The target is a cupin domain-containing protein from the Terrabacteria group, and the sequence used here may be just one domain of it. The binding site lies mostly on β-strands, with a few loop residues alongside.

Target sequence: MGHQVGQQQRLIETPTVRVTRWTLPSGHGTGRHRHEHDYVVVPMTGGTLNVIDASGESTTMQQVAGEPYAGSAGVEHDVVGADSSNVVFIEVELLMR

The binder is a nanobody (VHH) of 121 residues, starting from this sequence: QVQLQESGGGLVQPGGSLRLSCAASGRSFSGYGMSWFRQAPGKEREFVAVAVSRRGPRFYADSVQGRFTVSRDDAKNTVYLQMNSLKPEDTAVYYCAITDNVFPNFKPLYWGQGTQVTVSA

Predicted starting complex, target first:
Amino acid sequence: MGHQVGQQQRLIETPTVRVTRWTLPSGHGTGRHRHEHDYVVVPMTGGTLNVIDASGESTTMQQVAGEPYAGSAGVEHDVVGADSSNVVFIEVELLMR
Amino acid sequence: QVQLQESGGGLVQPGGSLRLSCAASGRSFSGYGMSWFRQAPGKEREFVAVAVSRRGPRFYADSVQGRFTVSRDDAKNTVYLQMNSLKPEDTAVYYCAITDNVFPNFKPLYWGQGTQVTVSA
């Protein structure tokens, strides 16, 4: 894996939804993973993250607190904190189709 | 019918700045990503930046992070790219695109015709 893994805390899990809080200090990531379900991210702090795709290419994401975005199932990536403060966001996975 | 028209390209010295604009027409794109790609001669088109929504996250290729800023004005159906500290390797045709707003791929749905940016030493 190459990065330290940040803190994840499962907040809600039902048959239809799974909600996780991620806390990513600088240099700590989610770990390389592939989402099995479509999801929504709700940034709590906002801040800068690096997004590393399956090929190892990196982009920079600047989250804005309270401004959500959607993510699609089936894409492998790792998301790493790149801010001076911890970046905290809520990830809501949609478990049914 | 959807049309995208880029403007603001040109010739600039290294270290200089340019501001690109792209006006979209045919429908509102407030629920879509508005993005920039570029293509240098002999290379594949590459992602530059996307504004996911009016207030949502912004994404940048690492090669432009800190130098370029994407912004959008949904009332004008327009996306902008402020390009500072330009380098010769930024020379390319810049294309705007309307994408879906789904991380991480932001699939392009409509393309503009491109505007040339040339940074000459």
């Amino acid at each position: 894996m190459g990065h330290q893994v940040g803190q994840q805390q499962r907040l809600i899990e039902t048959p239809t939804v799974r909600v996780t809080r991620w806390t990513l200090p600088s240099g700590h990531g989610t770990g390389r993973h592939r989402h099995e379900h479509d999801y929504v991210v709700v940034p709590m702090t906002g801040g800068t993250l690096n997004v590393i795709d399956a090929s190892g290419e990196s982009t920079t994401m600047q989250q804005v607190a309270g401004e959500p975005y959607a993510g699609s199932a089936g894409v492998e990536h790792d998301v790493v904190g790149a801010d001076s403060s911890n970046v905290v966001f809520i990830e809501v996975e949609l478990l049914m189709r | 019918q959807v049309q995208l028209q880029e403007s603001g390209g040109g010739l600039v010295q290294p270290g200089g700045s340019l501001r690109l604009s792209c006006a979209a027409s045919g429908r509102s794109f407030s629920g879509y990503g508005m993005s920039w790609f570029r293509q240098a001669p002999g290379k594949e088109r590459e992602f530059v930046a996307v504004a996911v929504s009016r207030r949502g996250p912004r994404f940048y290729a690492d090669s432009v992070q800190g130098r370029f800023t994407v912004s959008r004005d949904d009332a004008k159906n327009t996306v902008y790219l402020q390009m500072n500290s330009l380098k010769p390797e930024d020379t390319a045709v810049y294309y705007c695109a309307i994408t879906d707003n789904v991380f991480p791929n932001f699939k392009p749905l409509y393309w503009g015709q491109g505007t040339q940016v040339t940074v000459s030493a």

Numbering runs sequentially along each chain and follows no antibody scheme. Every structure and every effect on binding comes from a computational prediction, and none is measured.

At the start, the binder's CDR2 and nearby framework lie along target residues S58 to Q62 and reach E67 and Y69, while CDR3 meets a patch around target V51, V75 and H77. Each step edits the best design so far, called the reference, and is compared with it.

## Step 1: F59→H

The binder's F59, in CDR2, rests against target M61. Changing it to histidine is predicted to destabilize the complex severely, and no reliable binding pose emerges. A smaller, more polar ring is probably a poor partner for the greasy methionine side chain.

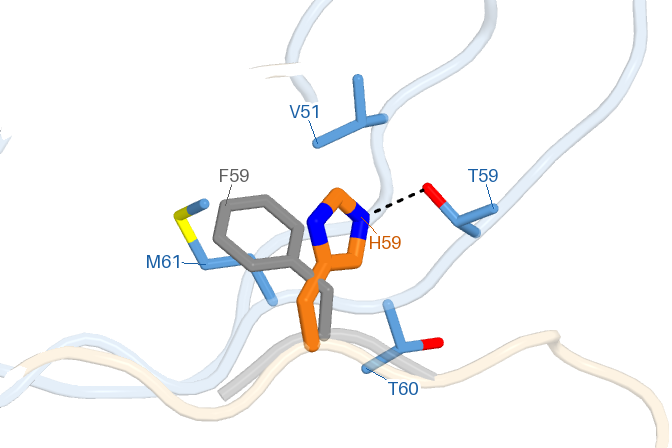
F59→H, with the old side chain in gray, the new one in orange, and target V51, T59, T60 and M61 in blue. Each close-up shows one of several predicted models, with close polar atoms joined by dashes; the text follows the consensus of the predictions, so the two can differ.

## Step 2: V52→G/R55→G/N105→H

In the binder, V52 has no steady contact, R55 forms a salt bridge with target E67, and N105 grazes target V75. On this prediction, the three edits would make binding much weaker. The variant cannot be placed with confidence. Losing the charge pair or loosening CDR2 with two glycines could be responsible, but the effects cannot be separated.

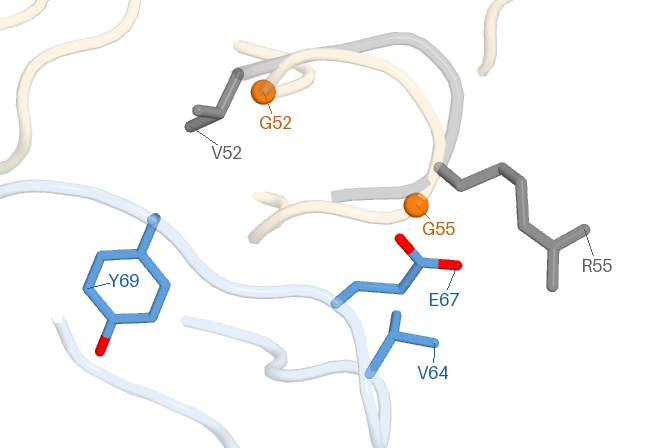
R55→G and V52→G, with target V64, E67 and Y69.

## Step 3: Y32→E/F103→Y/P104→L

The binder's Y32, in CDR1, makes no steady contact. In CDR3, F103 lies against target V51, M61, Y69 and H77 and forms backbone hydrogen bonds with A70 and S72, while P104 touches target V75. The variant's affinity is estimated to be higher, and it becomes the reference.

Y103 now sits against target Y69, V75 and H77 and hydrogen-bonds to H77, and L104 covers target V51 and H77. The backbone bonds at 103 disappear, as do the contacts of binder V102 with target G71 and S72, and E32 stays out of contact. The new hydrogen bond and leucine packing may outweigh those losses, though this step isolates no single edit.

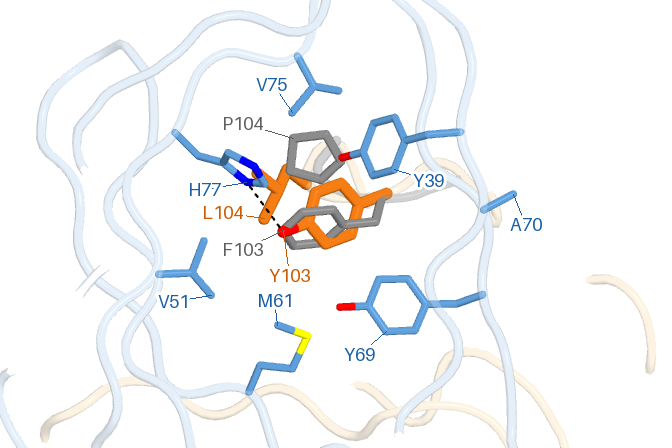
F103→Y and P104→L, with target residues including V51, Y69, V75 and H77.

## Step 4: R55→Q/P57→L/F59→L

In the reference, R55 pairs with target E67, P57 nestles against target M61 and Y69, and F59 also meets M61. The edited design is predicted to bind far worse, and it has no dependable pose. Removing a charge, a backbone restraint and an aromatic ring together plausibly leaves CDR2 with too little grip.

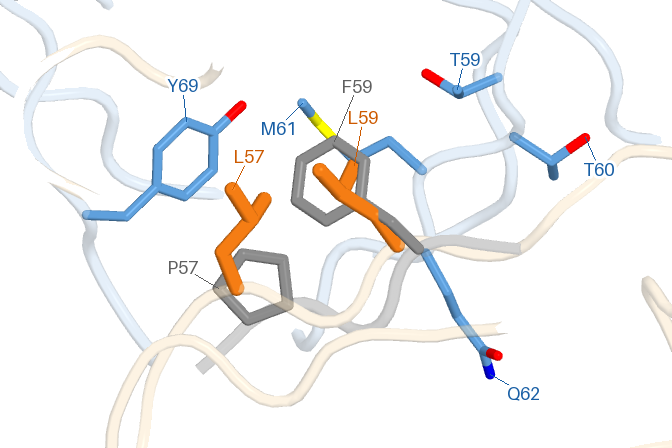
P57→L and F59→L, near target M61, Q62 and Y69.

## Step 5: P57→L/R58→V/Y103→W

The binder's P57 touches target M61 and Y69, R58 bonds backbone to backbone with target Q62, and Y103 hydrogen-bonds to target H77. Following these edits, the binder is expected to bind much more weakly. No trustworthy pose remains to show why. Tryptophan is bulkier than tyrosine and lacks its hydroxyl, but the CDR2 edits could matter as much.

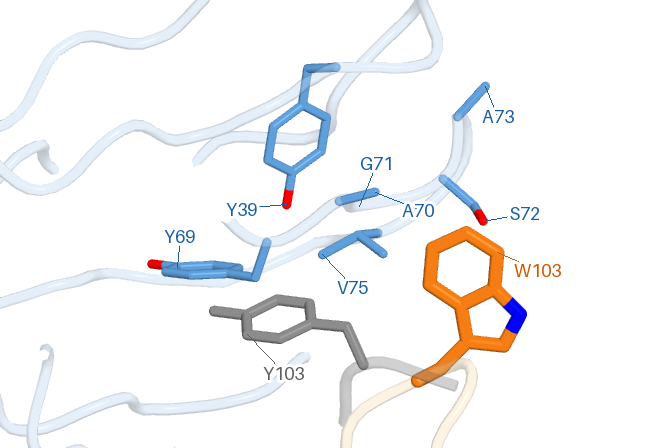
Y103→W, with the variant laid onto the reference pose near target Y39, Y69 and V75.

## Step 6: F59→W

This edit enlarges the binder ring that leans on target M61. Engineered into the reference, it loosens predicted binding. W59 keeps M61 and also reaches target V51, but binder Y103 loses its hold on target V75 and H77, hydrogen bond included. The larger ring may crowd CDR3, so that a contact gained in one loop costs contacts in another.

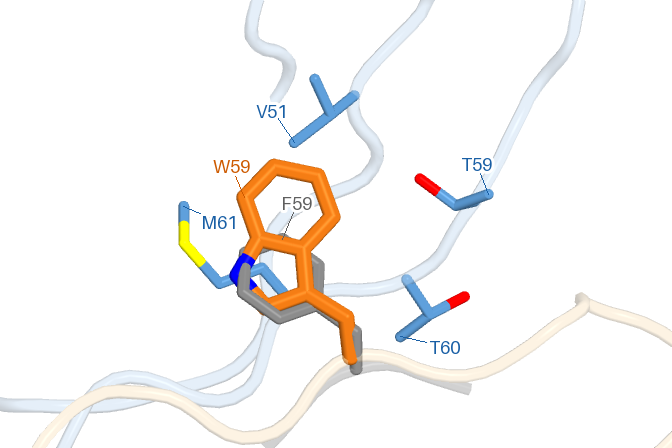
F59→W, with target V51, T59, T60 and M61.

## Step 7: L104→Y

The binder's L104 lies on target V51 and H77. Tyrosine here greatly destabilizes the modelled complex. Y104 touches target V75 and H77 but leaves V51, and binder Y103 loses both its packing and its hydrogen bond with H77. The two neighboring rings seem to compete for the same histidine.

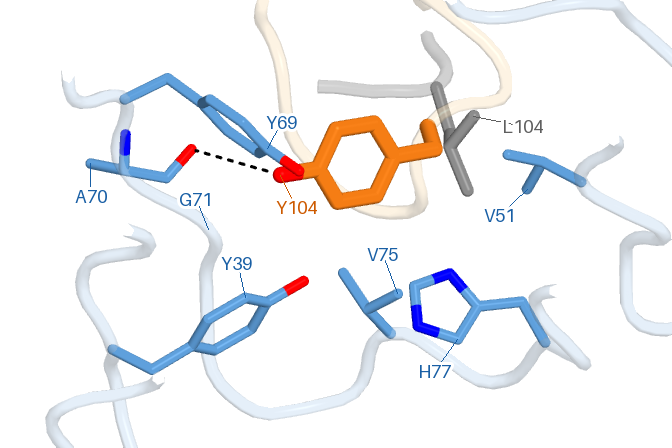
L104→Y, near target V51, Y69, V75 and H77.

## Step 8: Y103→F

The binder's Y103 contacts target Y69, V75 and H77, and restoring phenylalanine removes only its hydroxyl. By the prediction, this would make binding weaker. F103 merely brushes target S72 and V75, which suggests that the hydrogen bond to H77 helps seat the whole ring in this version of the loop.

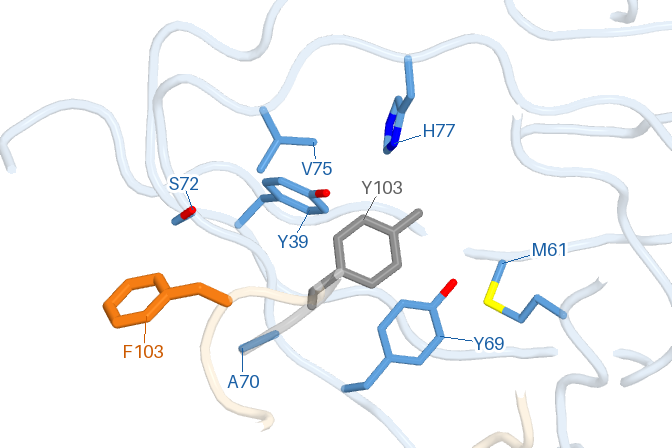
Y103→F, near target Y69, S72, V75 and H77.

## Step 9: R55→N/G56→T/L104→D

In the reference, R55 forms its salt bridge with target E67, G56 skims target V64, and L104 covers target V51 and H77. The variant's estimated affinity is far lower. N55 and T56 both touch E67, but without a salt bridge, and D104 has no steady contact. Aspartate probably suits the nonpolar V51 surface poorly, although the CDR2 edits may share the blame.

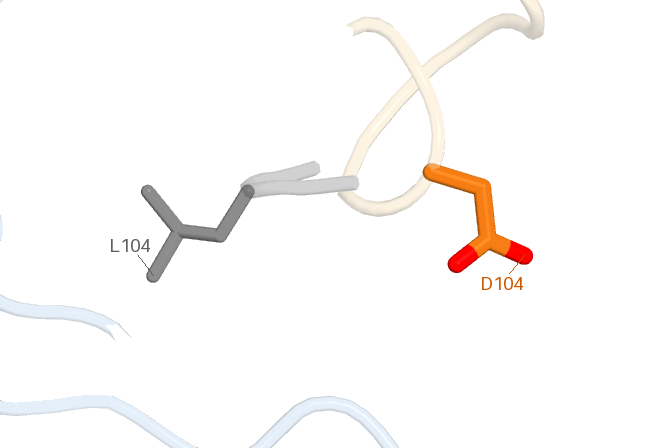
L104→D, with the old binder laid onto the new pose and no target residue close enough to draw.

## Step 10: F59→N

A small amide replaces the binder ring that meets target M61. Versus the reference, the variant is computed to bind far worse, with no convincing pose. Taken with histidine and tryptophan, this points to a need for a nonpolar side chain of about phenylalanine's size.

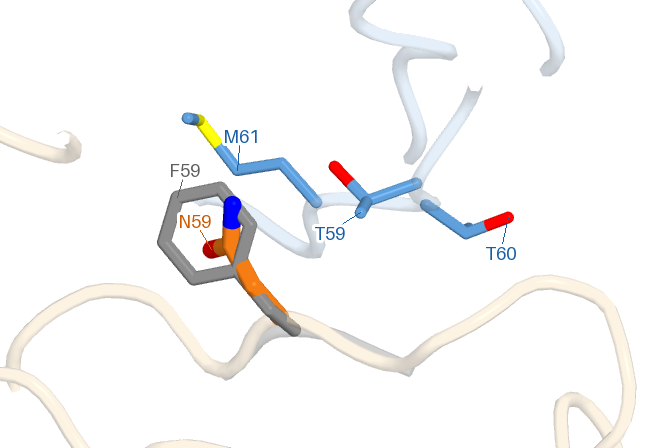
F59→N, with target T59, T60 and M61.

## Step 11: L104→P

The binder's L104, which touches target V51 and H77, returns to proline. After this edit, the binder is predicted to hold the target more weakly.

Part of the starting arrangement comes back: P104 meets target V75, binder V102 regains target G71 and S72, and Y103 makes a backbone bond with target A70. Meanwhile, binder P57 leaves target M61, and binder D62 loses its bond to the backbone of target T60. Leucine therefore appears to contribute to the gain in step 3.

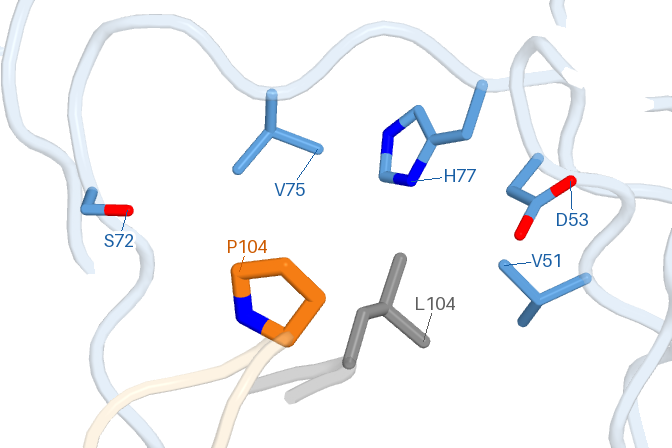
L104→P, near target V51, S72, V75 and H77.

## Step 12: D100→P

The binder's D100, in CDR3, has no steady contact with the target. Introducing proline tightens predicted binding, and this variant becomes the reference. P100 makes no steady contact either, but binder Y103 now also reaches target M61. Proline restricts the backbone, so it may favor a loop shape that fits the site.

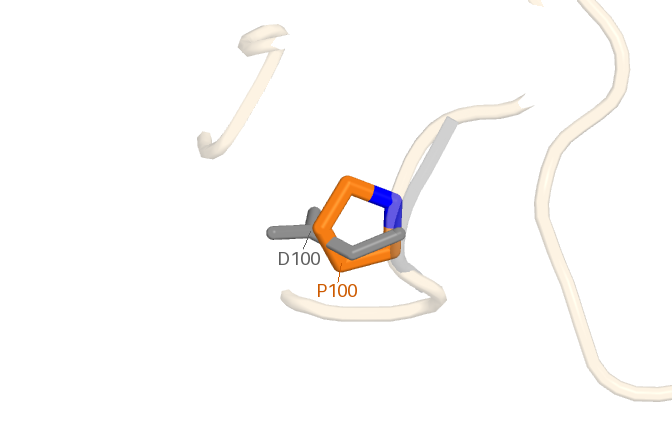
D100→P, with no target residue close enough to draw.

## Step 13: R55→K/P57→M/R58→A

In CDR2, R55 pairs with target E67, P57 rests on target M61 and Y69, and R58 bonds to the backbone of target Q62. The edits are predicted to destabilize the complex sharply, and the pose becomes uncertain. Lysine keeps the positive charge and alanine can still make backbone bonds, so side-chain shape or loop geometry may be what is missing.

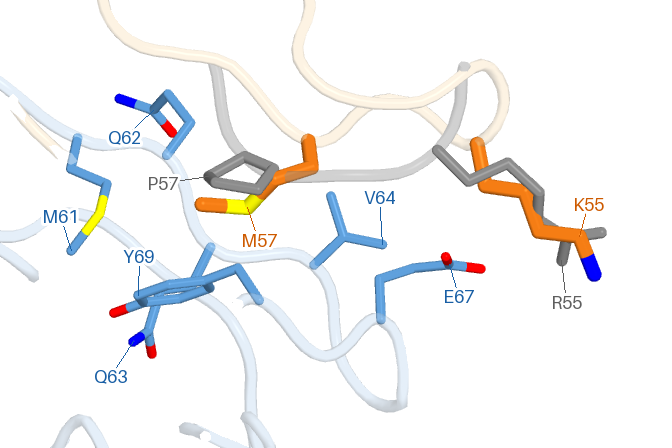
P57→M and R55→K, near target M61, Q62, E67 and Y69.

## Step 14: S28→T

The binder's S28, in CDR1, makes no steady contact, and threonine adds just a methyl group. On this prediction, the edit would make binding much weaker. T28 also stays off the target, yet binder Y103 loses target M61 and V75 and its hydrogen bond to H77. The contacts do not explain how the effect travels to CDR3.

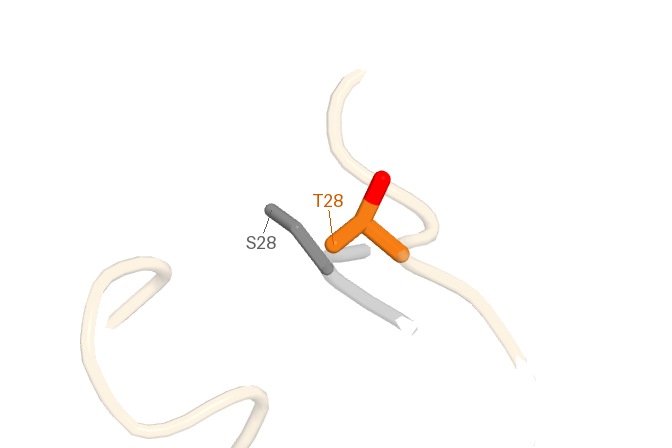
S28→T, with no target residue near enough to show.

## Step 15: V52→P

The binder's V52 sits in CDR2 without steadily touching the target. The proline variant's affinity is estimated to be higher, making it the new reference. P52 gains no contact, and binder Y103 gives up target M61, so the contacts do not account for the improvement. A stiffer CDR2 is one possibility.

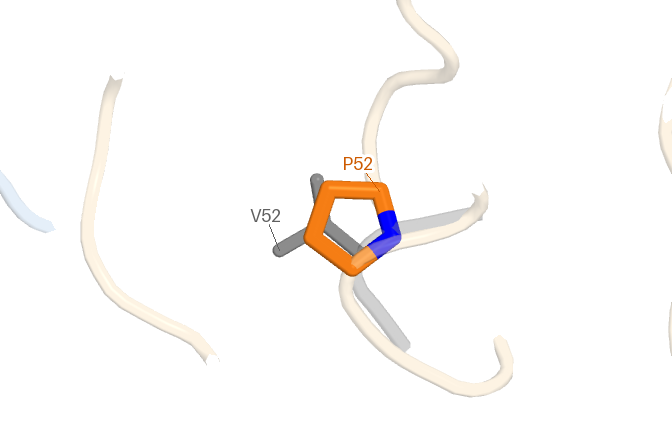
V52→P, with no target residue within drawing range.

## Step 16: R55→Y/P57→E/R58→S

The binder's R55, P57 and R58 still engage target E67, the M61 and Y69 pair, and the Q62 backbone, respectively. Against the reference, the variant is predicted to bind far worse, and it finds no reliable placement. Removing two arginines and adding a glutamate makes the loop more negative, which is probably unwelcome near E67.

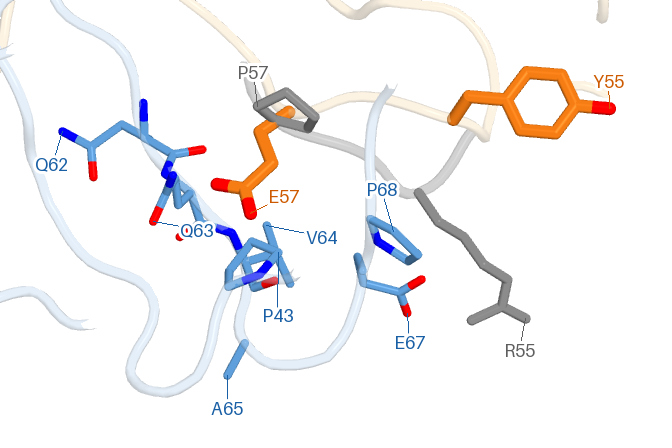
R55→Y and P57→E, with the variant laid onto the reference pose near target Q62, V64 and E67.

## Step 17: R55→S/P57→F/L104→G

In the reference, R55 pairs with target E67, P57 lies against target M61 and Y69, and L104 touches target V51. Following these edits, binding is expected to be much weaker. No pose is well supported. Serine cannot form the salt bridge, phenylalanine lacks proline's compact rigidity, and glycine has no side chain to pack, so any of the three could contribute.

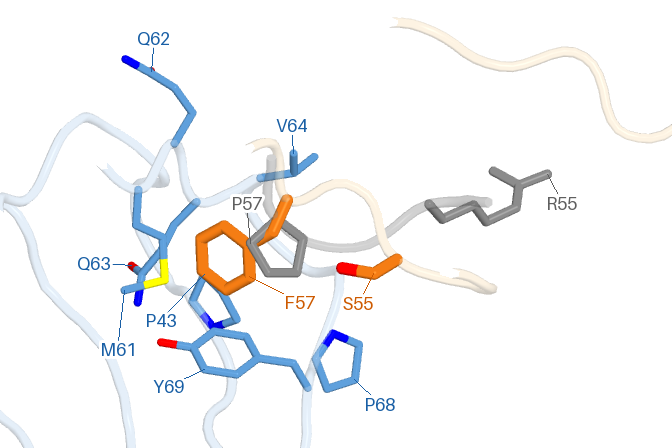
P57→F and R55→S, with the variant laid onto the reference pose near target M61, V64 and Y69.

## Step 18: Y103→V

The binder's Y103 sits against target Y69, V75 and H77 and hydrogen-bonds to H77. Placed in the reference, valine greatly loosens predicted binding. V103 only grazes target A70, and binder F106 loses its contact with target T59. Valine lacks both the ring and the hydroxyl, which may be why it costs more than phenylalanine does.

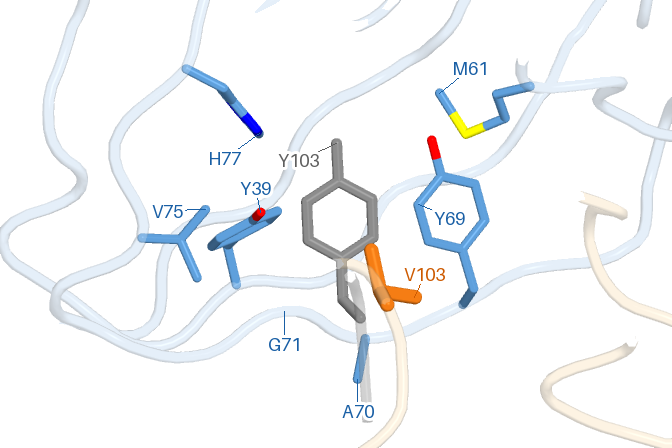
Y103→V, near target Y69, A70, V75 and H77.

## What this target wants

The best design is the reference from step 15. It carries Y32→E/V52→P/D100→P/F103→Y/P104→L, has a confidently modelled interface, and is predicted to bind far better than the starting design.

Final sequence: QVQLQESGGGLVQPGGSLRLSCAASGRSFSGEGMSWFRQAPGKEREFVAVAPSRRGPRFYADSVQGRFTVSRDDAKNTVYLQMNSLKPEDTAVYYCAITPNVYLNFKPLYWGQGTQVTVSA

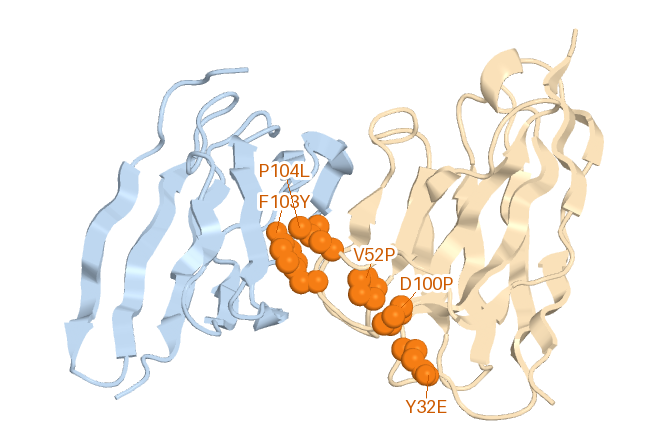
The whole final complex, with the target in pale blue, the binder in pale orange, and side chains that differ from the start as orange spheres.

The predictions favor a binder that keeps its CDR2 contacts: arginine at 55 for target E67, a compact proline at 57 against target M61 and Y69, and phenylalanine at 59 on M61. The evidence is clearest at 59, since 55 and 57 change only alongside other edits. Binder R58 and Y60 bond to the target backbone at Q62 and T60, while binder F47, D62, Q65 and F106 add contacts along the same strand. Of these supporting residues, only R58 is ever edited, and never alone.

In CDR3, the predictions favor tyrosine at 103, with its ring against target Y69 and V75 and a hydrogen bond to H77, and an aliphatic leucine at 104 on target V51. They also favor prolines at binder positions 52 and 100, which may shape the loops without touching the target. The contribution of binder E32 is unknown.

The predictions argue against polar or oversized side chains at 59, loss of the hydroxyl or ring at 103, tyrosine or proline at 104, and replacing several CDR2 contact residues at once. They also disfavor threonine at binder position 28, so even a conservative edit away from the interface needs checking.